# Designing a minibinder against a Corynebacterium regulator

The target is a winged helix-turn-helix transcriptional regulator from Corynebacterium, possibly just one domain of it.

Target sequence: MENSSYGNELESRLQALEERVAQLETSIPETASNPPLDSNAGEKFWAIEELASEDIPNGSVIFAGISRLPSGEEVSYQWQRTTDFLRTTEWDIHFARLAAISHPIRGKIAQRLLHGPMSIHKFVEEEIVSSIGAAYHHCGELEKAGWIIKEGKGIYRLAPARIIPLLTIIAATEGH

Starting binder: SVTVEFKGRTVNLDQLVEDLSPDAPNEQVQLSVSNDGEEVTIVIGPITEVKDDGTVSFTVTIDVNGDEETFDLEAKLPSN

Predicted complex (target, then binder):
């Protein structure tokens, strides 16, 4: 976790984060992510340095990931938008998508689907959902919001293009 | 629904097309999925034209295990 572009209080800060944040910090592997004297400094904050070099008015936001899932799939995805775009776009659809995934039962369904496609009946057998009817309802809400797609009769999987975004959202909500 | 035919298979692009925005036309999104020895990479964008009716033209590149093809497509992006 790393993050907060402020709050780090380091001199160079002003941006400075110790920004290990987003949480990149722990790297205790013991990399010394310090000073300009460290020839690796630029590599450690490569995303921020790249964004800064783009000279975009008011900045930009990026997320990216490469994940090898318990299902055996490896997925990578990268996305970027300017800050001005994000703050001026219509947020209603985004809130609806977030609401779909924030429900505890639907969150458990999505988390379970990281392990691979799953039938409606399996959600009940694994006690993730209390009944077949409830499972259909929750999967329908997730599908309507674009988080999952059908892979066969009564079988769902996470939408491939939404896997890294989902994990990014979970990571962004990390707390202490 | 936005689809293309790549080497005899139909590829559905709806989820990635939702990631395009006319207000960020130069951005690209890359998705790669690999499983059981097959790696599929799809890069969507940039947007090359935005028409008055909201239709956008954009590029899609699909690569399956090194076999790559590029498509120029149009779609009406979702609106408010």
């Amino acid at each position: 976790m790393e993050n907060s572009s402020y709050g780090n209080e380091l001199e160079s800060r002003l941006q400075a984060l110790e920004e290990r944040v987003a949480q990149l910090e722990t790297s205790i592997p013991e990399t010394a992510s310090n000073p300009p004297l460290d020839s690796n400094a630029g590599e450690k904050f490569w995303a921020i340095e790249e964004l800064a070099s783009e000279d975009i008015p008011n900045g930009s936001v990026i997320f990216a990931g490469i994940s090898r899932l318990p299902s055996g799939e490896e997925v990578s995805y990268q996305w970027q938008r300017t800050t001005d775009f994000l703050r001026t776009t219509e947020w209603d659809i985004h809130f609806a998508r977030l609401a779909a995934i924030s429900h505890p039962i639907r969150g458990k369904i999505a988390q379970r689907l990281l392990h691979g496609p799953m039938s409606i009946h399996k959600f009940v057998e694994e006690e993730i959902v209390s009944s077949i009817g409830a499972a259909y309802h929750h999967c329908g809400e997730l599908e309507k919001a674009g988080w999952i797609i059908k892979e066969g009769k009564g079988i769902y999987r996470l939408a491939p293009a939404r896997i890294i975004p989902l994990l990014t959202i979970i990571a962004a909500t990390e707390g202490h | 629904s936005v689809t293309v035919e790549f080497k005899g298979r139909t590829v559905n692009l709806d989820q990635l097309v939702e990631d395009l925005s006319p207000d960020a036309p130069n951005e690209q999104v890359q998705l790669s999925v690999s499983n059981d020895g097959e790696e599929v990479t799809i890069v969507i964008g940039p947007i090359t034209e935005v028409k008055d009716d909201g239709t956008v033209s954009f590029t899609v590149t699909i690569d399956v295990n090194g076999d790559e093809e590029t498509f120029d497509l149009e779609a009406k992006l979702p609106s408010n």

Every structure and binding effect here comes from computer prediction, not measurement.

## The binder's loop and paired strand

Binder Asp23 rests on target Phe85, and binder Gln30 pairs its backbone with target Gln78. Before Asp23Arg + Gln30Tyr goes on an order sheet, is it predicted to hurt binding?

No, it helps in the model, and this becomes the working design. Arg23 keeps Phe85 and adds hydrogen bonds to target Thr88 and Thr89, while Tyr30 keeps the pairing and packs against target Ser76. Arginine's reach and tyrosine's broad ring may both contribute.

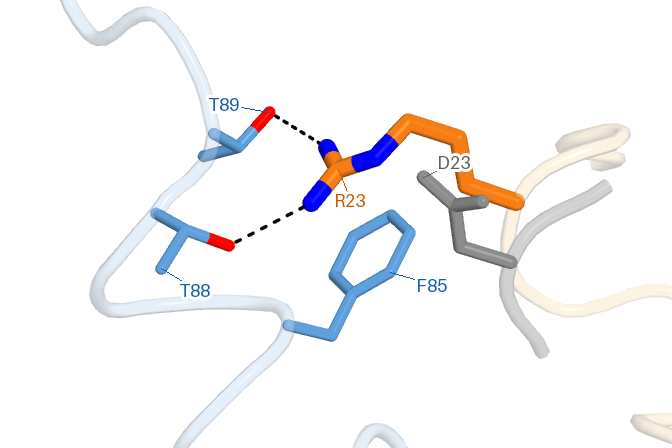
Asp23Arg beside target Phe85, Thr88 and Thr89, with the old side chain gray, the new one orange and the target's residues blue. In every panel, a dashed line is a polar contact in that particular model; the discussion ignores those that don't recur across predictions.

Binder Leu16 touches target Ala161, Arg23 holds the threonines, and Asn35 meets target Glu73. Does Leu16Val + Arg23Ser + Asn35Ser improve predicted recognition of the target?

No, predicted recognition worsens, and the working design stays. Ser35 keeps its contact, but Val16 only grazes Ala161, and Ser23 retains just Phe85. Shorter side chains probably give up useful reach.

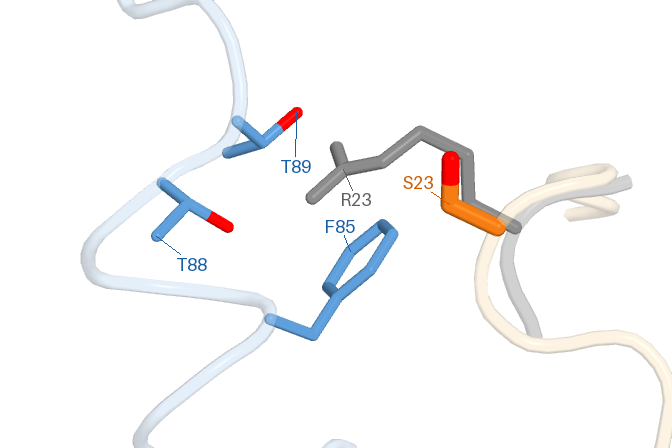
Arg23Ser with target Phe85, Thr88 and Thr89.

Binder Leu20 brushes target Arg81, and Ser34 pairs its backbone with target Glu74. In the model, does Leu20Ile + Ser34Lys tighten or loosen the complex?

It tightens the modelled complex, and both mutations are kept. Their own contacts are unchanged, but binder Asp19 gains a backbone hydrogen bond to target Trp79, and binder Val29 now packs on that tryptophan. The benefit may therefore be indirect.

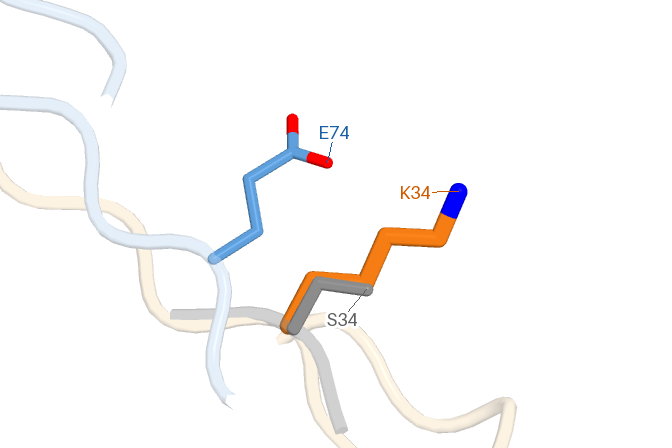
Ser34Lys next to target Glu74.

## The helix and its neighbours

Binder Asp19 hydrogen-bonds to target Tyr77, Trp79 and Arg81 and forms a salt bridge with Arg162. Binder Leu31 packs against target Tyr77, Pro160 and Ala161. Would Asp19Glu + Leu31Val be expected to hurt binding?

Yes, predicted binding suffers badly, so neither is kept. Glu19 preserves the salt bridge but loses the Trp79 bond, and Val31 loses Pro160. Binder Val29 and Tyr30 also shed packing contacts. This patch seems to need the right side-chain lengths as well as the right chemistry.

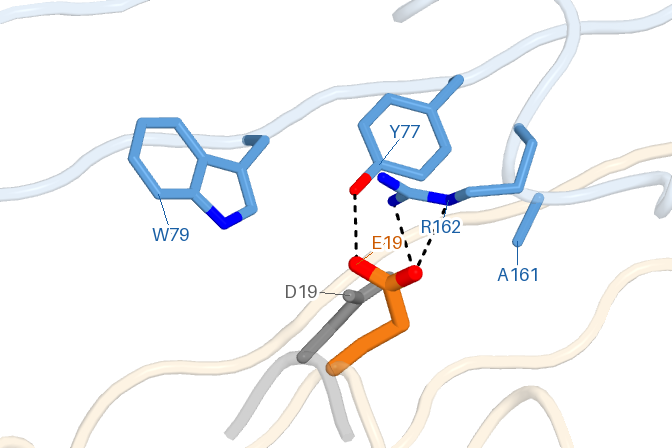
Asp19Glu among target Tyr77, Trp79, Ala161 and Arg162.

Binder Ser21 and Arg23 both lie against target Phe85, with Arg23 also bonded to the threonines. Does Ser21Tyr + Arg23Lys confer better recognition in the prediction?

No, predicted recognition declines, and the pair is dropped. Tyr21 leaves Phe85 and only skims target Arg81, while Lys23 has no lasting contact. A new salt bridge from binder Glu27 to Arg81 apparently cannot make up for losing the Phe85 patch.

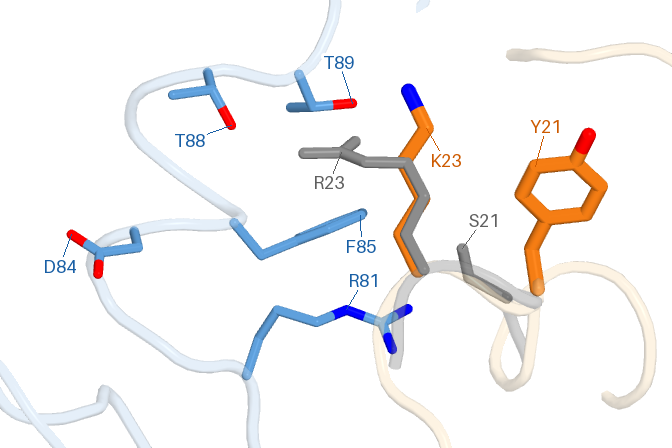
Ser21Tyr + Arg23Lys near target Arg81, Phe85, Thr88 and Thr89.

Binder Gln15 sits against target Ala159, and Arg23 spans target Phe85 and the threonines. Does Gln15His + Arg23Tyr tighten or loosen the computed complex?

It loosens the computed complex, leaving the working design as it was. His15 moves to target Ile149, and binder Asp19 loses its Trp79 bond. Tyr23 touches only Phe85, suggesting that a ring is a poor substitute for arginine's hydrogen bonds.

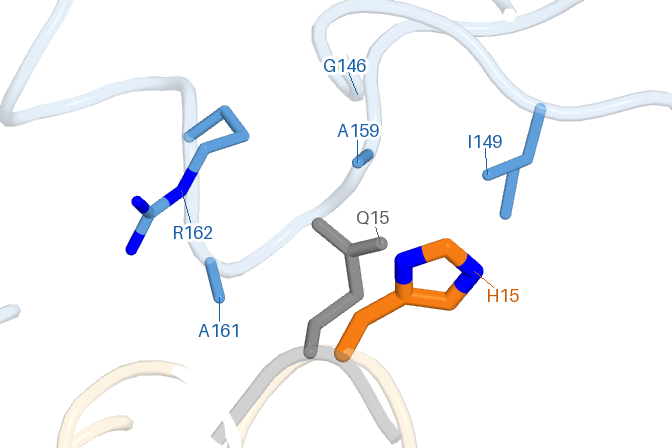
Gln15His near target Ile149, Ala159 and Ala161.

## The outer strands and the tail

Binder Ile44 and Val60, in strands, and Ser79, in the tail, have no regular contact with the target. Is Ile44Leu + Val60Ala + Ser79Phe predicted to hurt binding?

No, it actually helps in the model, and all three are carried forward. Phe79 packs against target Arg97, and binder Asp19 gains packing on target Trp79. Aromatic rings sit well against arginine, though the other two mutations could act through the binder's fold.

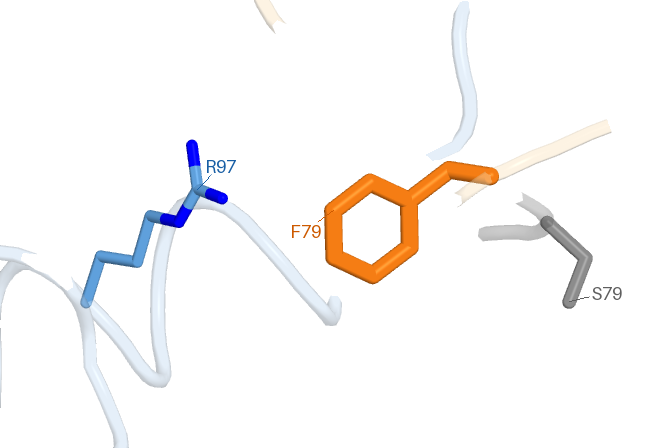
Ser79Phe beside target Arg97.

## The helix and the strand edge

Binder Asp19 bonds to target Tyr77, Trp79, Arg81 and Arg162, Arg23 holds the threonines, and Lys34 pairs with target Glu74. Does Asp19Leu + Arg23His + Lys34Ala improve predicted recognition?

No, predicted recognition is far worse, and the set is discarded. The binder shifts position. Ala34 keeps its pairing, but Leu19 loses Tyr77 and the Arg162 salt bridge, and His23 loses the threonines. Stripping away these polar links is the likely cause.

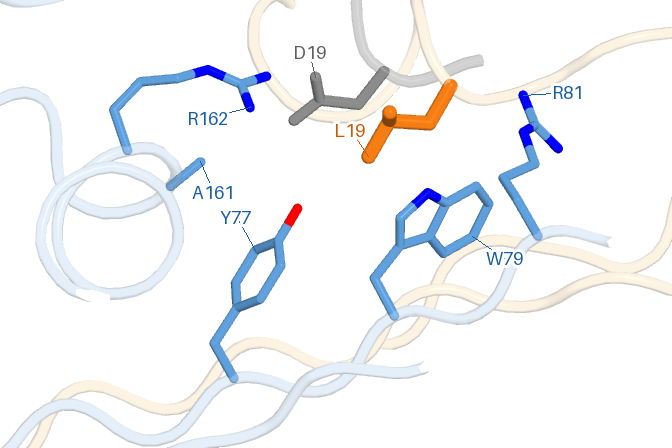
Asp19Leu among target Tyr77, Trp79, Arg81 and Arg162.

Binder Gln15 touches target Ala159, and Ser32 pairs its backbone with target Ser76. In the model, does Gln15Lys + Ser32His tighten or loosen the complex?

It loosens the modelled complex greatly, so both are rejected. Lys15 moves to target Gly146, His32 adds packing on Ser76, and binder Val29 loses target Trp79. The contacts do not clearly explain so large a drop.

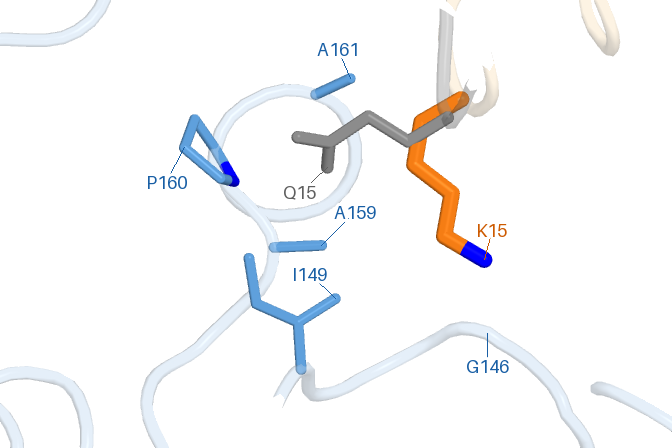
Gln15Lys near target Gly146, Ile149 and Ala159.

Binder Glu18 forms a salt bridge with target Arg97, and Tyr30 covers target Ser76. Before ordering Glu18Pro + Tyr30Thr, should we expect it to hurt binding?

Yes, predicted binding suffers heavily, and the working design stands. Pro18 loses the salt bridge, and Thr30 keeps only its backbone pairing with target Gln78. Proline also lacks a backbone hydrogen-bond donor and may distort the helix.

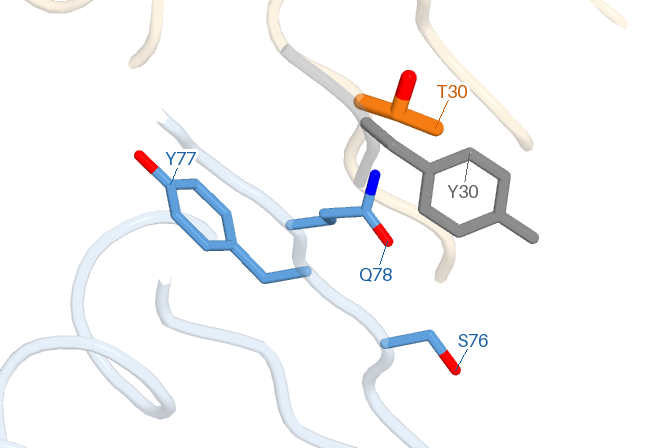
Tyr30Thr against target Ser76, Tyr77 and Gln78.

## Loop and strand side chains

Binder Asn26, in a loop, and Glu38, in a strand, make no sustained target contact. Does Asn26Gly + Glu38Asp confer improved recognition in the model?

Yes, predicted recognition improves, and the pair joins the working design. Neither new residue engages the target, so contacts offer no explanation. Glycine may let the loop bend more comfortably.

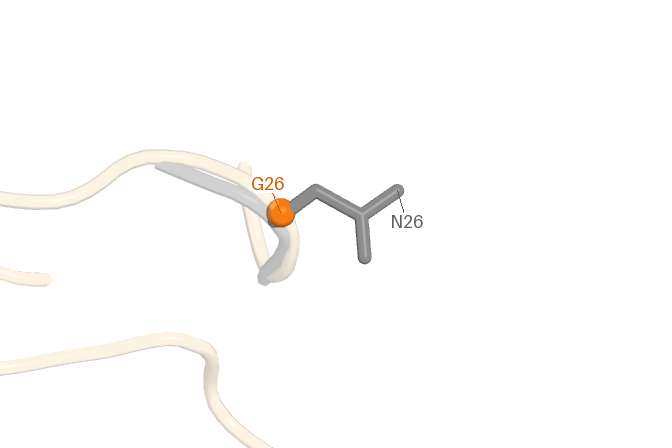
Asn26Gly, with no target residue close enough to be drawn.

Binder Leu31 fits against target Tyr77, Pro160 and Ala161, while Val33 grazes target Glu73, Glu74 and Pro160. Does Leu31Tyr + Val33Asn tighten or loosen the computed complex?

It loosens the computed complex sharply and is set aside. Tyr31 keeps the same partners and Asn33 hydrogen-bonds to Glu73, but binder Asp19 loses target Trp79 and binder Gln15 loses target Ile149. The bulkier ring may nudge the helix out of place.

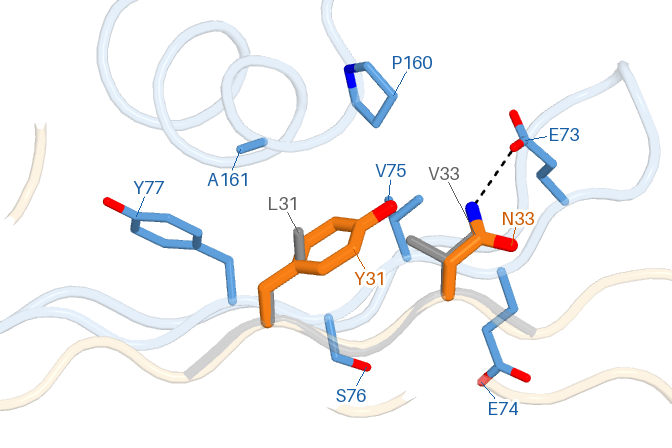
Leu31Tyr + Val33Asn, with the old binder laid onto the new pose, near target Glu73, Tyr77, Pro160 and Ala161.

Binder Arg23 bonds to target Thr88 and Thr89, and Glu27 leans on target Arg81. Is Arg23Lys + Glu27Asp predicted to hurt binding?

Yes, predicted binding suffers, so neither is adopted. Asp27 gains a salt bridge with Arg81, but Lys23 touches only target Phe85, and binder Asp19 loses target Trp79. Positive charge alone seems insufficient at position 23.

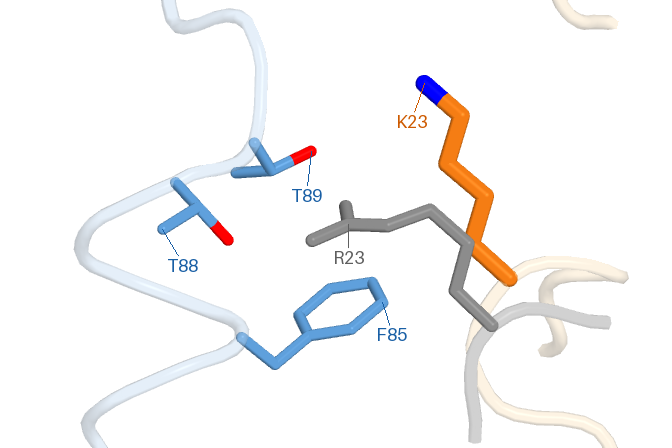
Arg23Lys with target Phe85, Thr88 and Thr89.

Binder Ser21 and Arg23 cover target Phe85, and Asn35 meets target Glu73. Does Ser21Asp + Arg23Asp + Asn35Leu improve predicted recognition?

No, predicted recognition worsens greatly, and the working design is retained. The binder changes position: Leu35 adds target Gly72, Asp21 moves to target Arg81, and Asp23 disengages. Binder Ala24 also leaves Phe85, so the loop's lost grip probably matters.

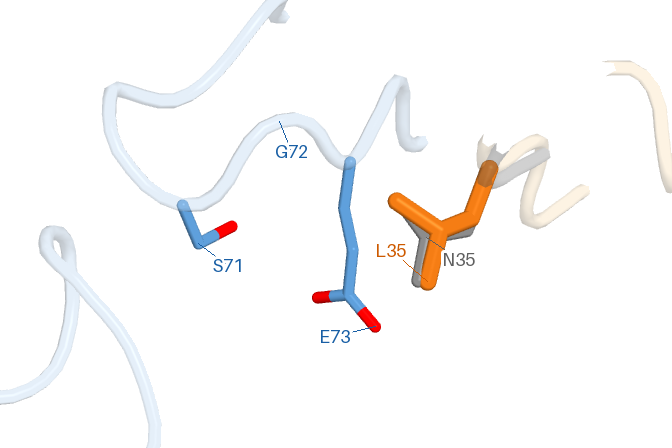
Asn35Leu beside target Ser71, Gly72 and Glu73.

Binder Ala24 nestles against target Arg81 and Phe85, and Ser32 pairs with target Ser76. In the model, does Ala24Lys + Ser32Thr tighten or loosen the complex?

It loosens the modelled complex severely and is rejected. The variant cannot be placed reliably, so its contacts are unknown. Lysine might crowd the site or repel Arg81, but that is speculation.

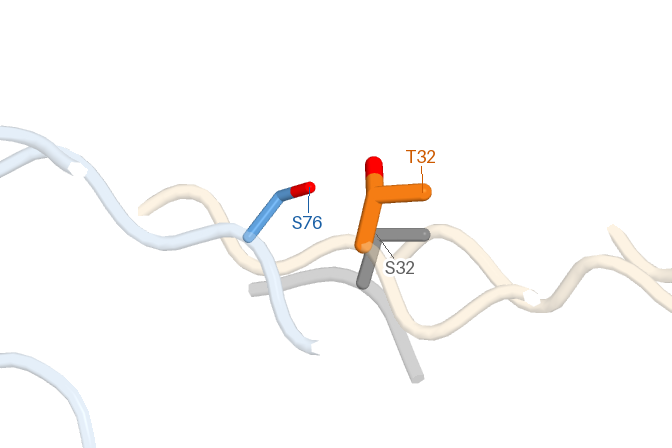
Ser32Thr near target Ser76, with the variant laid onto the earlier design's pose.

## What this target wants

The best design combines Leu20Ile + Asp23Arg + Asn26Gly + Gln30Tyr + Ser34Lys + Glu38Asp + Ile44Leu + Val60Ala + Ser79Phe. It is predicted to bind far better than the start, with a confidently modelled interface.

Final binder: SVTVEFKGRTVNLDQLVEDISPRAPGEQVYLSVKNDGDEVTIVLGPITEVKDDGTVSFTATIDVNGDEETFDLEAKLPFN

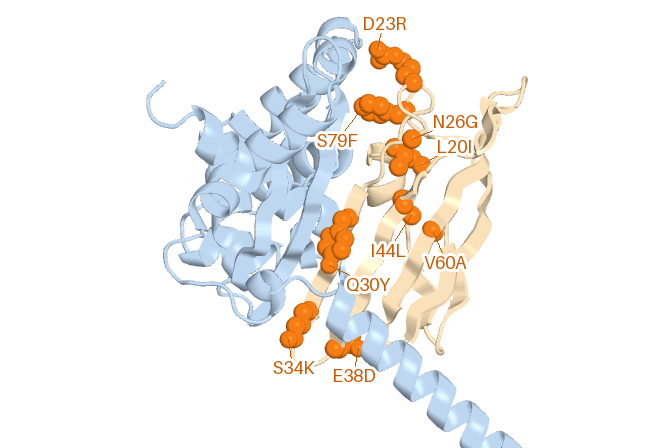
The final complex, with the target pale blue, the binder pale orange and side chains that differ from the start as orange spheres.

No mutation was tried alone, so individual preferences are inferences. The predictions favor a binder strand that pairs through positions 30, 32 and 34 with target Gln78, Ser76 and Glu74. Along it, Tyr30 covers target Ser76, Val29 packs on target Tyr77 and Trp79, and a medium-sized hydrophobic Leu31 fits target Tyr77, Pro160 and Ala161.

In the binder's helix, they favor acidic residues: Glu18 for target Arg97, and the short Asp19 for target Arg162 and Tyr77. In the loop, they favor small residues at 21 and 24 against target Phe85, with Arg23 reaching target Thr88 and Thr89. An aromatic residue at binder position 79 adds packing, on target Ile93 and His94 in the final model.

The predictions argue against replacing binder Asp19 or Arg23, even with the same charge, against resizing Leu31, against enlarging positions 21, 24 or 32, and against putting proline in the helix.